# Redesigning a minibinder against a putative bacterial pterin-4-alpha-carbinolamine dehydratase

Target, a putative pterin-4-alpha-carbinolamine dehydratase: MSPLSFQELESELKQLNGWTIENGKLHRAYQFPSFVEAFGFMSSLALVSEALGHHPEWFNVYNRVTIDLTTHDAGGITSKDIEWARKANQLEQFP

Starting binder, 70 residues: SAKEKMEKLFSKDGEAAFVKLDDGTLLFIFQHNGNPEAINFGAESEEELDKILDDEQIQEIFEKMLAAVQ

Folding the sequences together gives this model.
């Protein structure tokens, strides 16, 4: 699997509200009303990660969750990262 | 315009473009040393973005960033 071209990444980002790029990785920071809500979000996405066979780099302090997505074997952002970000956005809308 | 100047400036080292997300967010994406990067200037309109990018200090910072590659 190869990293997305610049044009592919440009096109995919249009539909990924809240996501940006930092240090060559797809990036988003979340802030929830509480720790329990942050943990619940991460727990739901742990299930998504296992179902997709693709796992984020992420960090949680209290009510904040920071997520980076990359595909190490490909050396960049791939369609797997995009799919994960899409699922995260869908879950946010329909908790 | 300041948008066009930024796109030309960053295109020297690769591809660069402004992307408008479905929620209206404007991101400037570019390649730096083969890696994608993005900047969100926090603008809610193109007029606001032009004011931010017309700032001399902002332009100087970006020119210095790109000069380090050359």
């Amino acid at each position: 699997m190869s990293p997305l071209s610049f044009q592919e990444l440009e096109s995919e980002l249009k539909q990924l509200n809240g996501w940006t790029i930092e240090n060559g990785k797809l990036h988003r920071a979340y802030q929830f009303p509480s720790f329990v809500e942050a943990f619940g979000f991460m727990s739901s996405l742990a299930l998504v990660s296992e179902a997709l066979g693709h796992h984020p780099e992420w960090f949680n302090v209290y009510n904040r969750v920071t997520i980076d997505l990359t595909t190490h074997d490909a050396g960049g952002i791939t369609s797997k990262d995009i799919e994960w970000a899409r699922k995260a956005n869908q879950l946010e809308q329909f908790p | 315009s300041a948008k066009e100047k930024m796109e030309k400036l960053f295109s020297k080292d690769g591809e660069a473009a402004f992307v408008k997300l479905d929620d209206g967010t404007l991101l400037f994406i570019f390649q730096h040393n083969g890696n994608p990067e993005a900047i969100n200037f926090g603008a809610e309109s193109e007029e606001e973005l032009d004011k931010i990018l017309d700032d001399e200090q902002i332009q100087e910072i970006f020119e210095k960033m790109l000069a380090a590659v050359q």

The site ran along a target helix carrying F6, Q7, L9, E10, L13, K14 and Q15, through the L16–W19 loop, and into the T20–E22 strand and the turn at N23 and G24. The binder covered it with three strands. The first two lay against the helix, a loop holding binder D22 and D23 reached target K14 and N17, and the third paired with the target's strand.

All structures and binding outcomes here were computed, and none was measured in the lab. Each design was compared with the parent sequence, meaning the best one up to that point. Changes always refer to binder residues.

## Design 1: K20Y + L27Q + E37S

The K20Y + L27Q + E37S variant was predicted to perform far worse than the parent sequence. It could not be placed reliably, so its contacts were unknown. In the parent, binder L27 had rested against target T20, E37 had hydrogen-bonded to the backbone of target N23, and K20 had only grazed target K14. A polar glutamine may have suited position 27 poorly, but no single change could be blamed.

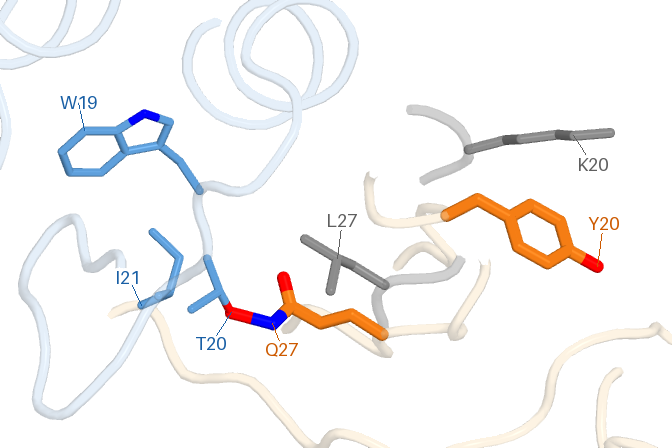
L27Q and K20Y with target W19, T20 and I21, showing old side chains in gray, new ones in orange and target residues in blue. The close-ups each come from a single predicted structure, whose polar contacts are dashed; the text goes by what most predictions agree on, which may be fewer bonds.

## Design 2: V19H

Introducing V19H was expected to weaken binding greatly, and left no dependable model of the complex. Binder V19, on the first strand, had sat against target E10 and K14. Both are charged, but their side chains have hydrocarbon stems that a valine can lean on. A larger, polar histidine probably fitted that surface badly.

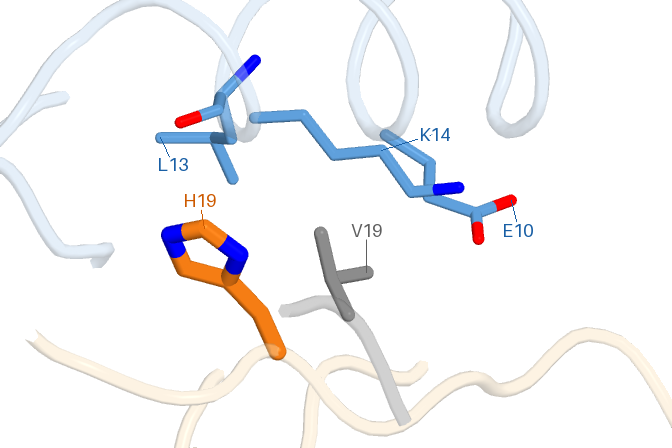
V19H with target E10, L13 and K14.

## Design 3: V19F + I29V + A38S

V19F + I29V + A38S came out as affinity-reducing in the prediction. Binder F19 reached target F6, L9 and L13 and kept E10, but left K14. The smaller V29 kept target F6 and traded E10 and L13 for I21, while S38 added a hydrogen bond to the I21 backbone. Elsewhere, binder L21 lost target L13 and K14, and D22 brushed against K14 but lost its bond to N17. The new contacts apparently did not make up for this loosening near the helix end.

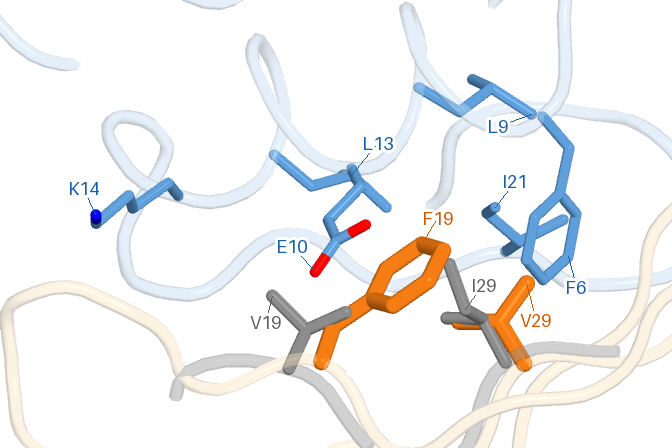
V19F and I29V with target F6, L9, E10, L13, K14 and I21.

## Design 4: D23G

Checked computationally, D23G looked like a wash. Binder D23 had lain against target N17 and made a backbone hydrogen bond with it, whereas glycine hardly reached it. Binder D22 also lost its bond to N17, and L21 its contact with target K14. These contacts at the rim seemed to contribute little in this parent.

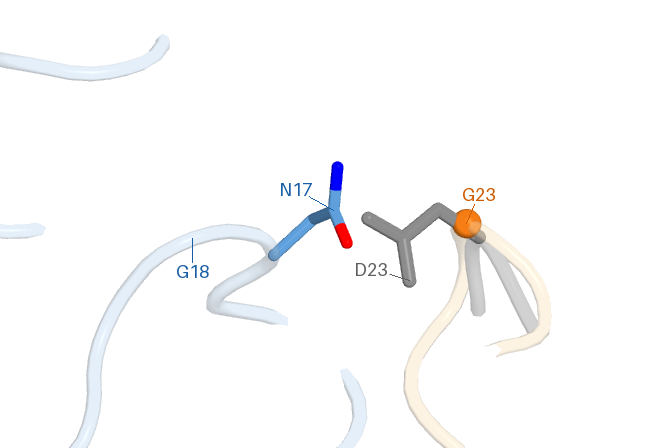
D23G with target N17 and G18.

## Design 5: K20H + F30R + P36V

Against the target, K20H + F30R + P36V was predicted to do far worse than the parent, with no trustworthy binding pose. Binder P36 had nestled among target L9, I21 and G24, with a backbone hydrogen bond to G24. Binder K20 and F30 had made only glancing contact. Losing the rigid proline or putting a charge in place of F30 could have disturbed the binder's sheet, though these effects were not separated.

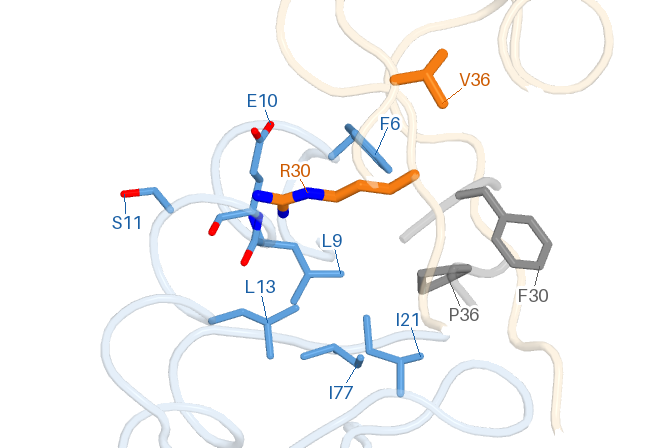
P36V and F30R, laid onto the parent's pose, with target residues including F6, L9 and I21.

## Design 6: L27I + F30Y + E37Y

With L27I + F30Y + E37Y, binding was expected to become much weaker. No reliable complex emerged, although the first two changes were chemically modest. Isoleucine altered the branching at binder 27, next to target T20, and tyrosine added a hydroxyl at 30, on the fringe of target F6. E37Y replaced the residue bonded to the target N23 backbone with a bulky ring. The old contacts did not reveal which mattered.

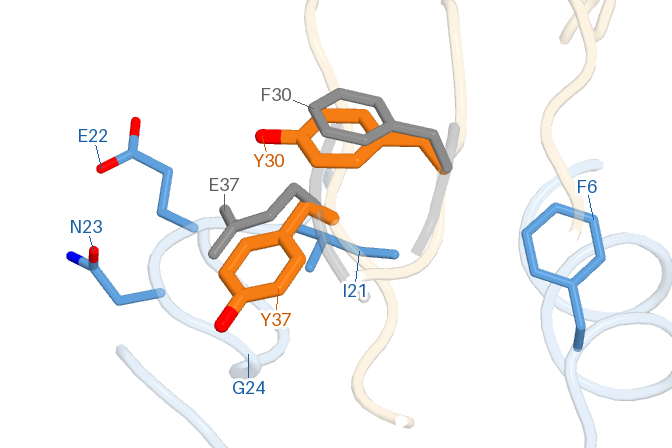
E37Y and F30Y, laid onto the parent's pose, with target F6 and I21 through G24.

## Design 7: L21Q + I29L + Q31M

The prediction for L21Q + I29L + Q31M was affinity-enhancing, and this became the parent sequence. Binder L21 had simply rested on target L13 and K14. Glutamine kept the K14 contact and hydrogen-bonded to the backbone of target L13, L16 and W19. Where a helix ends, backbone groups are often left without partners, and an amide can supply them.

Binder L29 added target L9 to the F6, E10 and L13 that isoleucine had covered. M31 offered target F6 a less polar neighbor, and V19 gained L13. Both the new bonds and the fuller hydrophobic cover were plausible contributors.

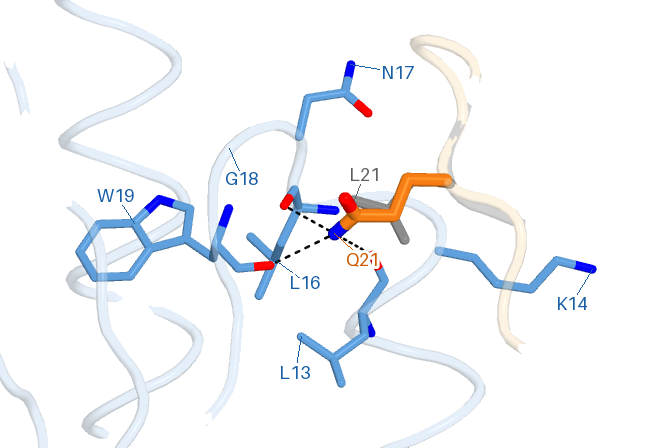
L21Q with target L13, K14 and the L16–W19 loop.

## Design 8: F18S + L27T + L29T

On computation, F18S + L27T + L29T looked like a major downgrade, without a credible pose. In the new parent, binder L29 had covered target F6, L9, E10 and L13, and L27 had met L13 and T20. Threonines were probably too short and polar for this largely greasy patch. Binder F18 had scarcely touched target E10, but may have supported the binder's own fold.

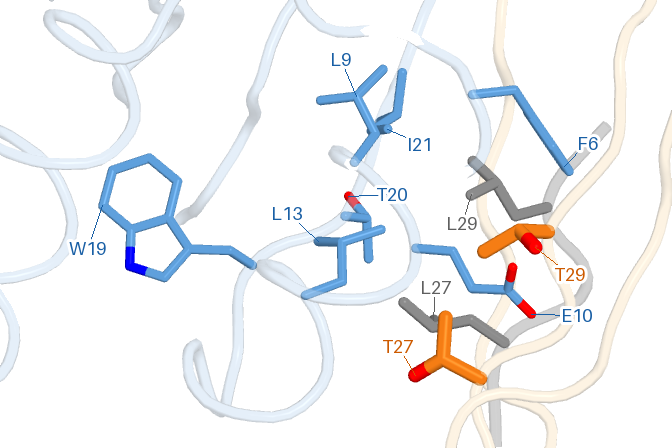
L29T and L27T with target residues including F6, L9, L13 and T20.

## Design 9: V19S + D23Q + L27A

The V19S + D23Q + L27A variant was predicted to fall far short of the parent, and its position on the target was unresolved. Binder V19 and L27 had both touched target L13, so shrinking them together likely stripped away hydrophobic cover. D23Q altered the residue facing target N17, perhaps a lesser matter given that glycine had been tolerated there.

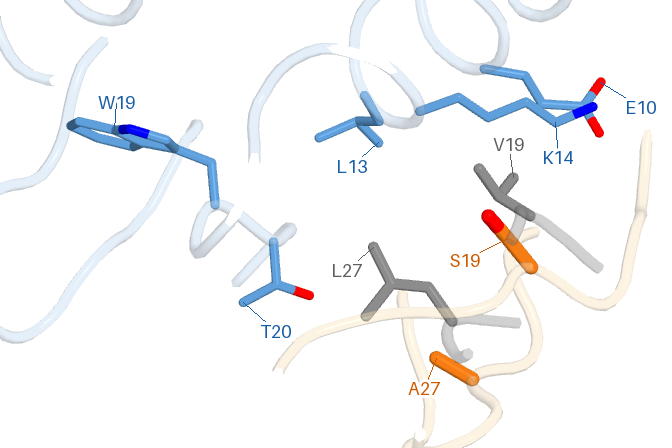
V19S and L27A with target E10, L13, K14, W19 and T20.

## Design 10: D22N

Introducing D22N was expected to strengthen binding greatly, and it was carried into the parent sequence. Like aspartate, binder N22 paired backbone to backbone with target K14 and made a backbone hydrogen bond with N17, so the contacts did not explain the gain. One possibility is that a neutral amide sat more comfortably than a negative charge beside the carbonyls at the end of the target helix.

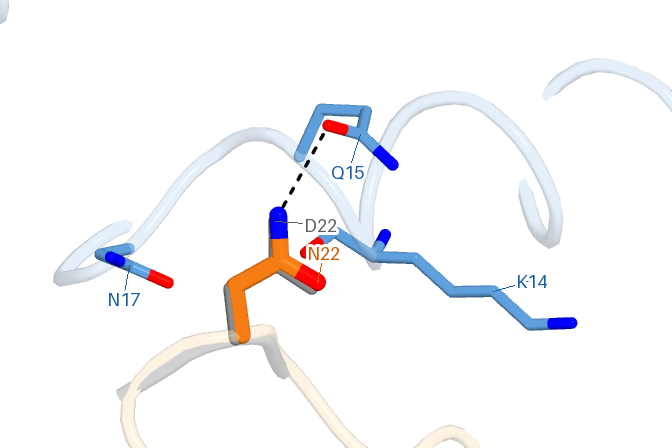
D22N with target K14, Q15 and N17.

## Design 11: E15K + L27M + L29F

E15K + L27M + L29F was computed to be strongly affinity-reducing. Lysine at binder 15 stayed against target F6 but lost glutamate's hydrogen bond to Q7. M27 added target L13, and F29 added I21. Meanwhile binder A17 came away from target F6, and Q21 lost its bond to the W19 backbone. The bulkier ring may have propped the surfaces apart, though the charge reversal could also have been responsible.

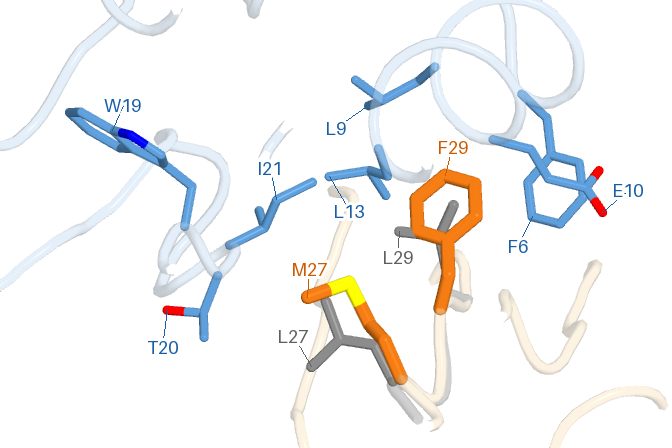
L29F and L27M with target residues including F6, L9, L13, T20 and I21.

## Design 12: E15D + Q21K + A38L

In the model, E15D + Q21K + A38L looked like a big step down. The shorter D15 no longer reached target Q7. Binder K21 still bonded to the backbone of target L16 and W19, but lost L13 and K14. L38 touched target L13, T20 and I21 while giving up alanine's backbone pairing with I21. Binder N22 and D23 also lost their bonds to target N17, and L27 left T20. Together this suggested a poorly seated binder, perhaps crowded by the leucine.

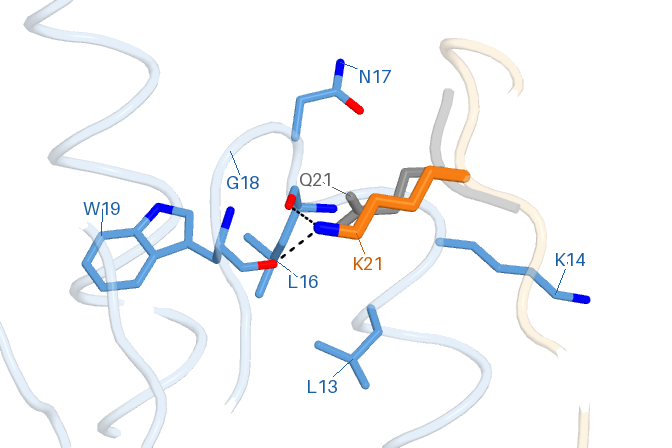
Q21K with target L13, K14 and the L16–W19 loop.

## Design 13: K20R

K20R was predicted to perform far worse than the parent sequence. Lysine and arginine at this first-strand position both merely skimmed target K14, and both carry a positive charge. Nothing in the contacts accounted for so large a drop.

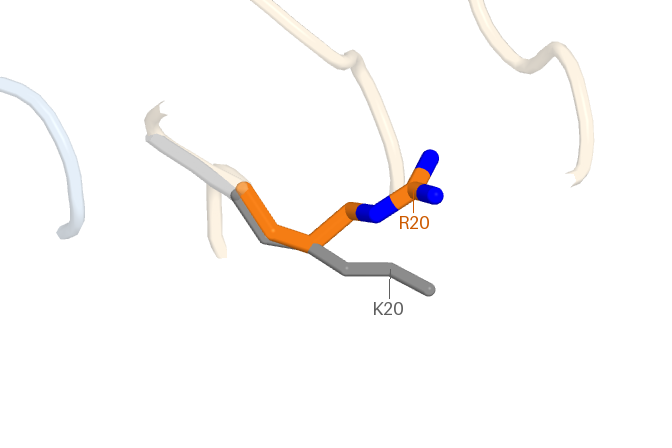
K20R, with no target residue close enough to be drawn.

## Design 14: N22D + H32A + P36V

With N22D + H32A + P36V, binding was expected to weaken sharply. Binder V36 gained target F6 and lost G24, L29 lost target L9, and position 32 had no stable target contact either way. Position 22 kept its bonds. Since N22D undid the large predicted gain of design 10, it might have explained the drop alone, leaving the cost of P36V uncertain.

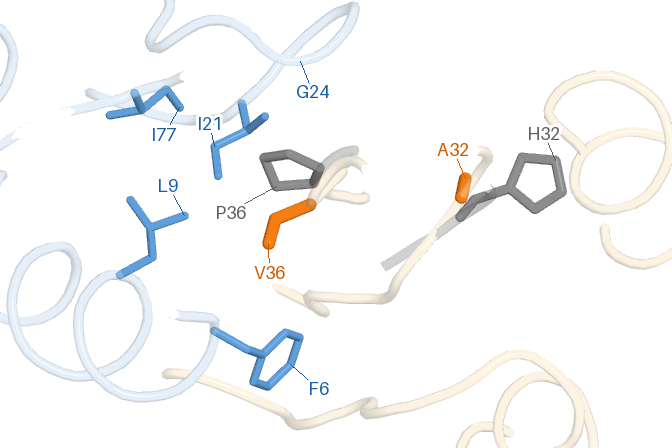
P36V and H32A with target F6, L9, I21, G24 and I77.

## Design 15: A17R

A17R was affinity-neutral by prediction, so the parent was kept. Binder A17 had touched target F6, and arginine held that contact while extending to E10. Despite the opposite charges, no salt bridge appeared. This first-strand position seemed to have room for a long side chain without rewarding it.

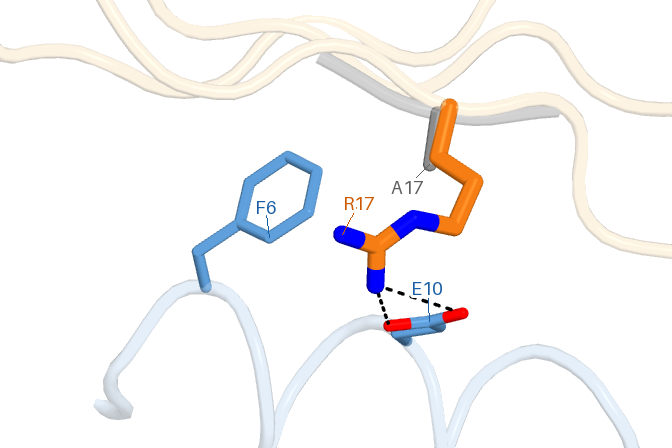
A17R with target F6 and E10.

## Design 16: A16V + N22E + L27A

Modelled against the target, A16V + N22E + L27A looked like a downgrade. Binder E22 kept the backbone bonds and reached target Q15, but brought back a negative charge. A27 lost target T20 and only brushed L13, while position 16 remained marginal to F6. Binder A17 gained target E10, and A38 gained T20. The charge at 22 and the lost bulk at 27 were both reasonable suspects.

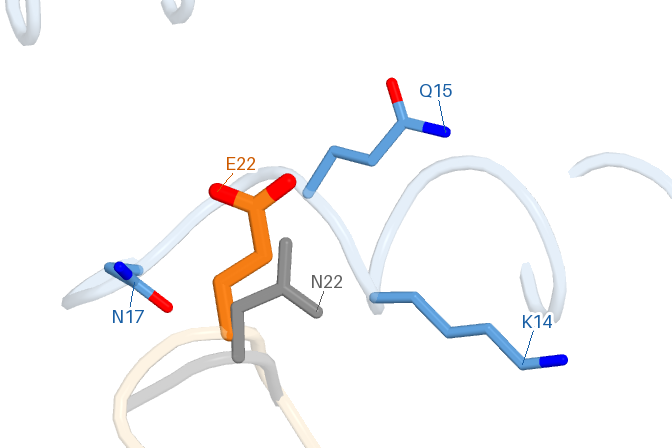
N22E with target K14, Q15 and N17.

## Design 17: E15T + D23L + E37N

The E15T + D23L + E37N variant was predicted to do far worse than the parent and had no convincing pose. Binder E15 had hydrogen-bonded to target Q7, D23 to N17, and E37 to the backbone of N23 and G24. Shortening both glutamates and making position 23 hydrophobic may have removed too many polar anchors at once.

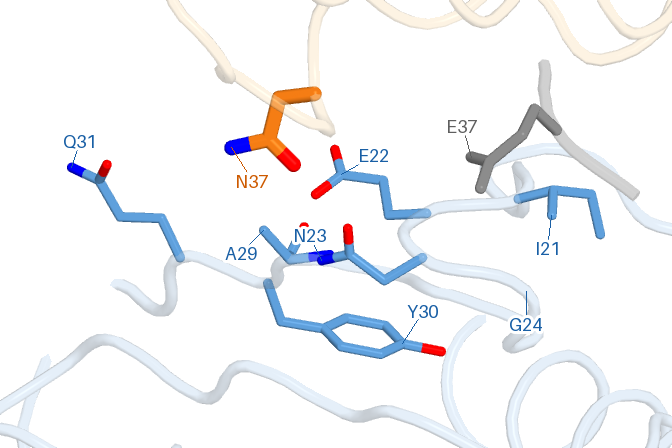
E37N, laid onto the parent's pose, with target residues including I21, E22, N23 and G24.

## The final binder and what the target wants

The best sequence was design 10, carrying L21Q + D22N + I29L + Q31M: SAKEKMEKLFSKDGEAAFVKQNDGTLLFLFMHNGNPEAINFGAESEEELDKILDDEQIQEIFEKMLAAVQ

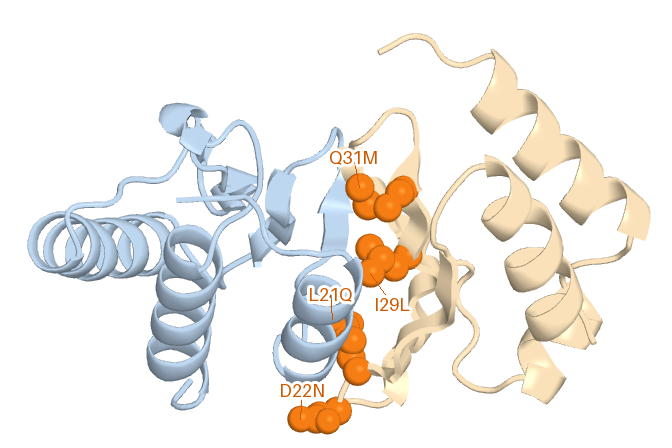
The final complex, with the target in pale blue, the binder in pale orange and side chains that differ from the start as orange spheres.

Its interface was modelled with confidence, and its predicted binding was far better than that of the starting binder.

The predictions favored medium-sized nonpolar side chains over the target's F6, L9 and L13 patch and neighboring T20: binder V19, L27, L29 and M31. Histidine at 19 was strongly disfavored on its own. Designs with aromatic rings at 19 or 29, or small or polar residues at 19, 27 or 29, also lost ground, though alongside other changes.

At the end of the target helix, the predictions favored neutral amides: binder Q21 to engage the backbone of target L13, L16 and W19, and N22 beside K14 and N17. Asparagine over aspartate at 22 was the only improvement traced to a single change.

Along the target's strand, they favored keeping binder P36 and a small A38, whose backbone paired with target I21. The same went for the flanking glutamates, E15 for target Q7 and E37 for the N23–G24 backbone, although none of these positions was tested alone. Binder 17 and 23 each tolerated a substitution, whereas K20 was best left as it was despite its slight contact. Extra contacts were no guarantee of better predicted binding, particularly when existing hydrogen bonds were lost along the way.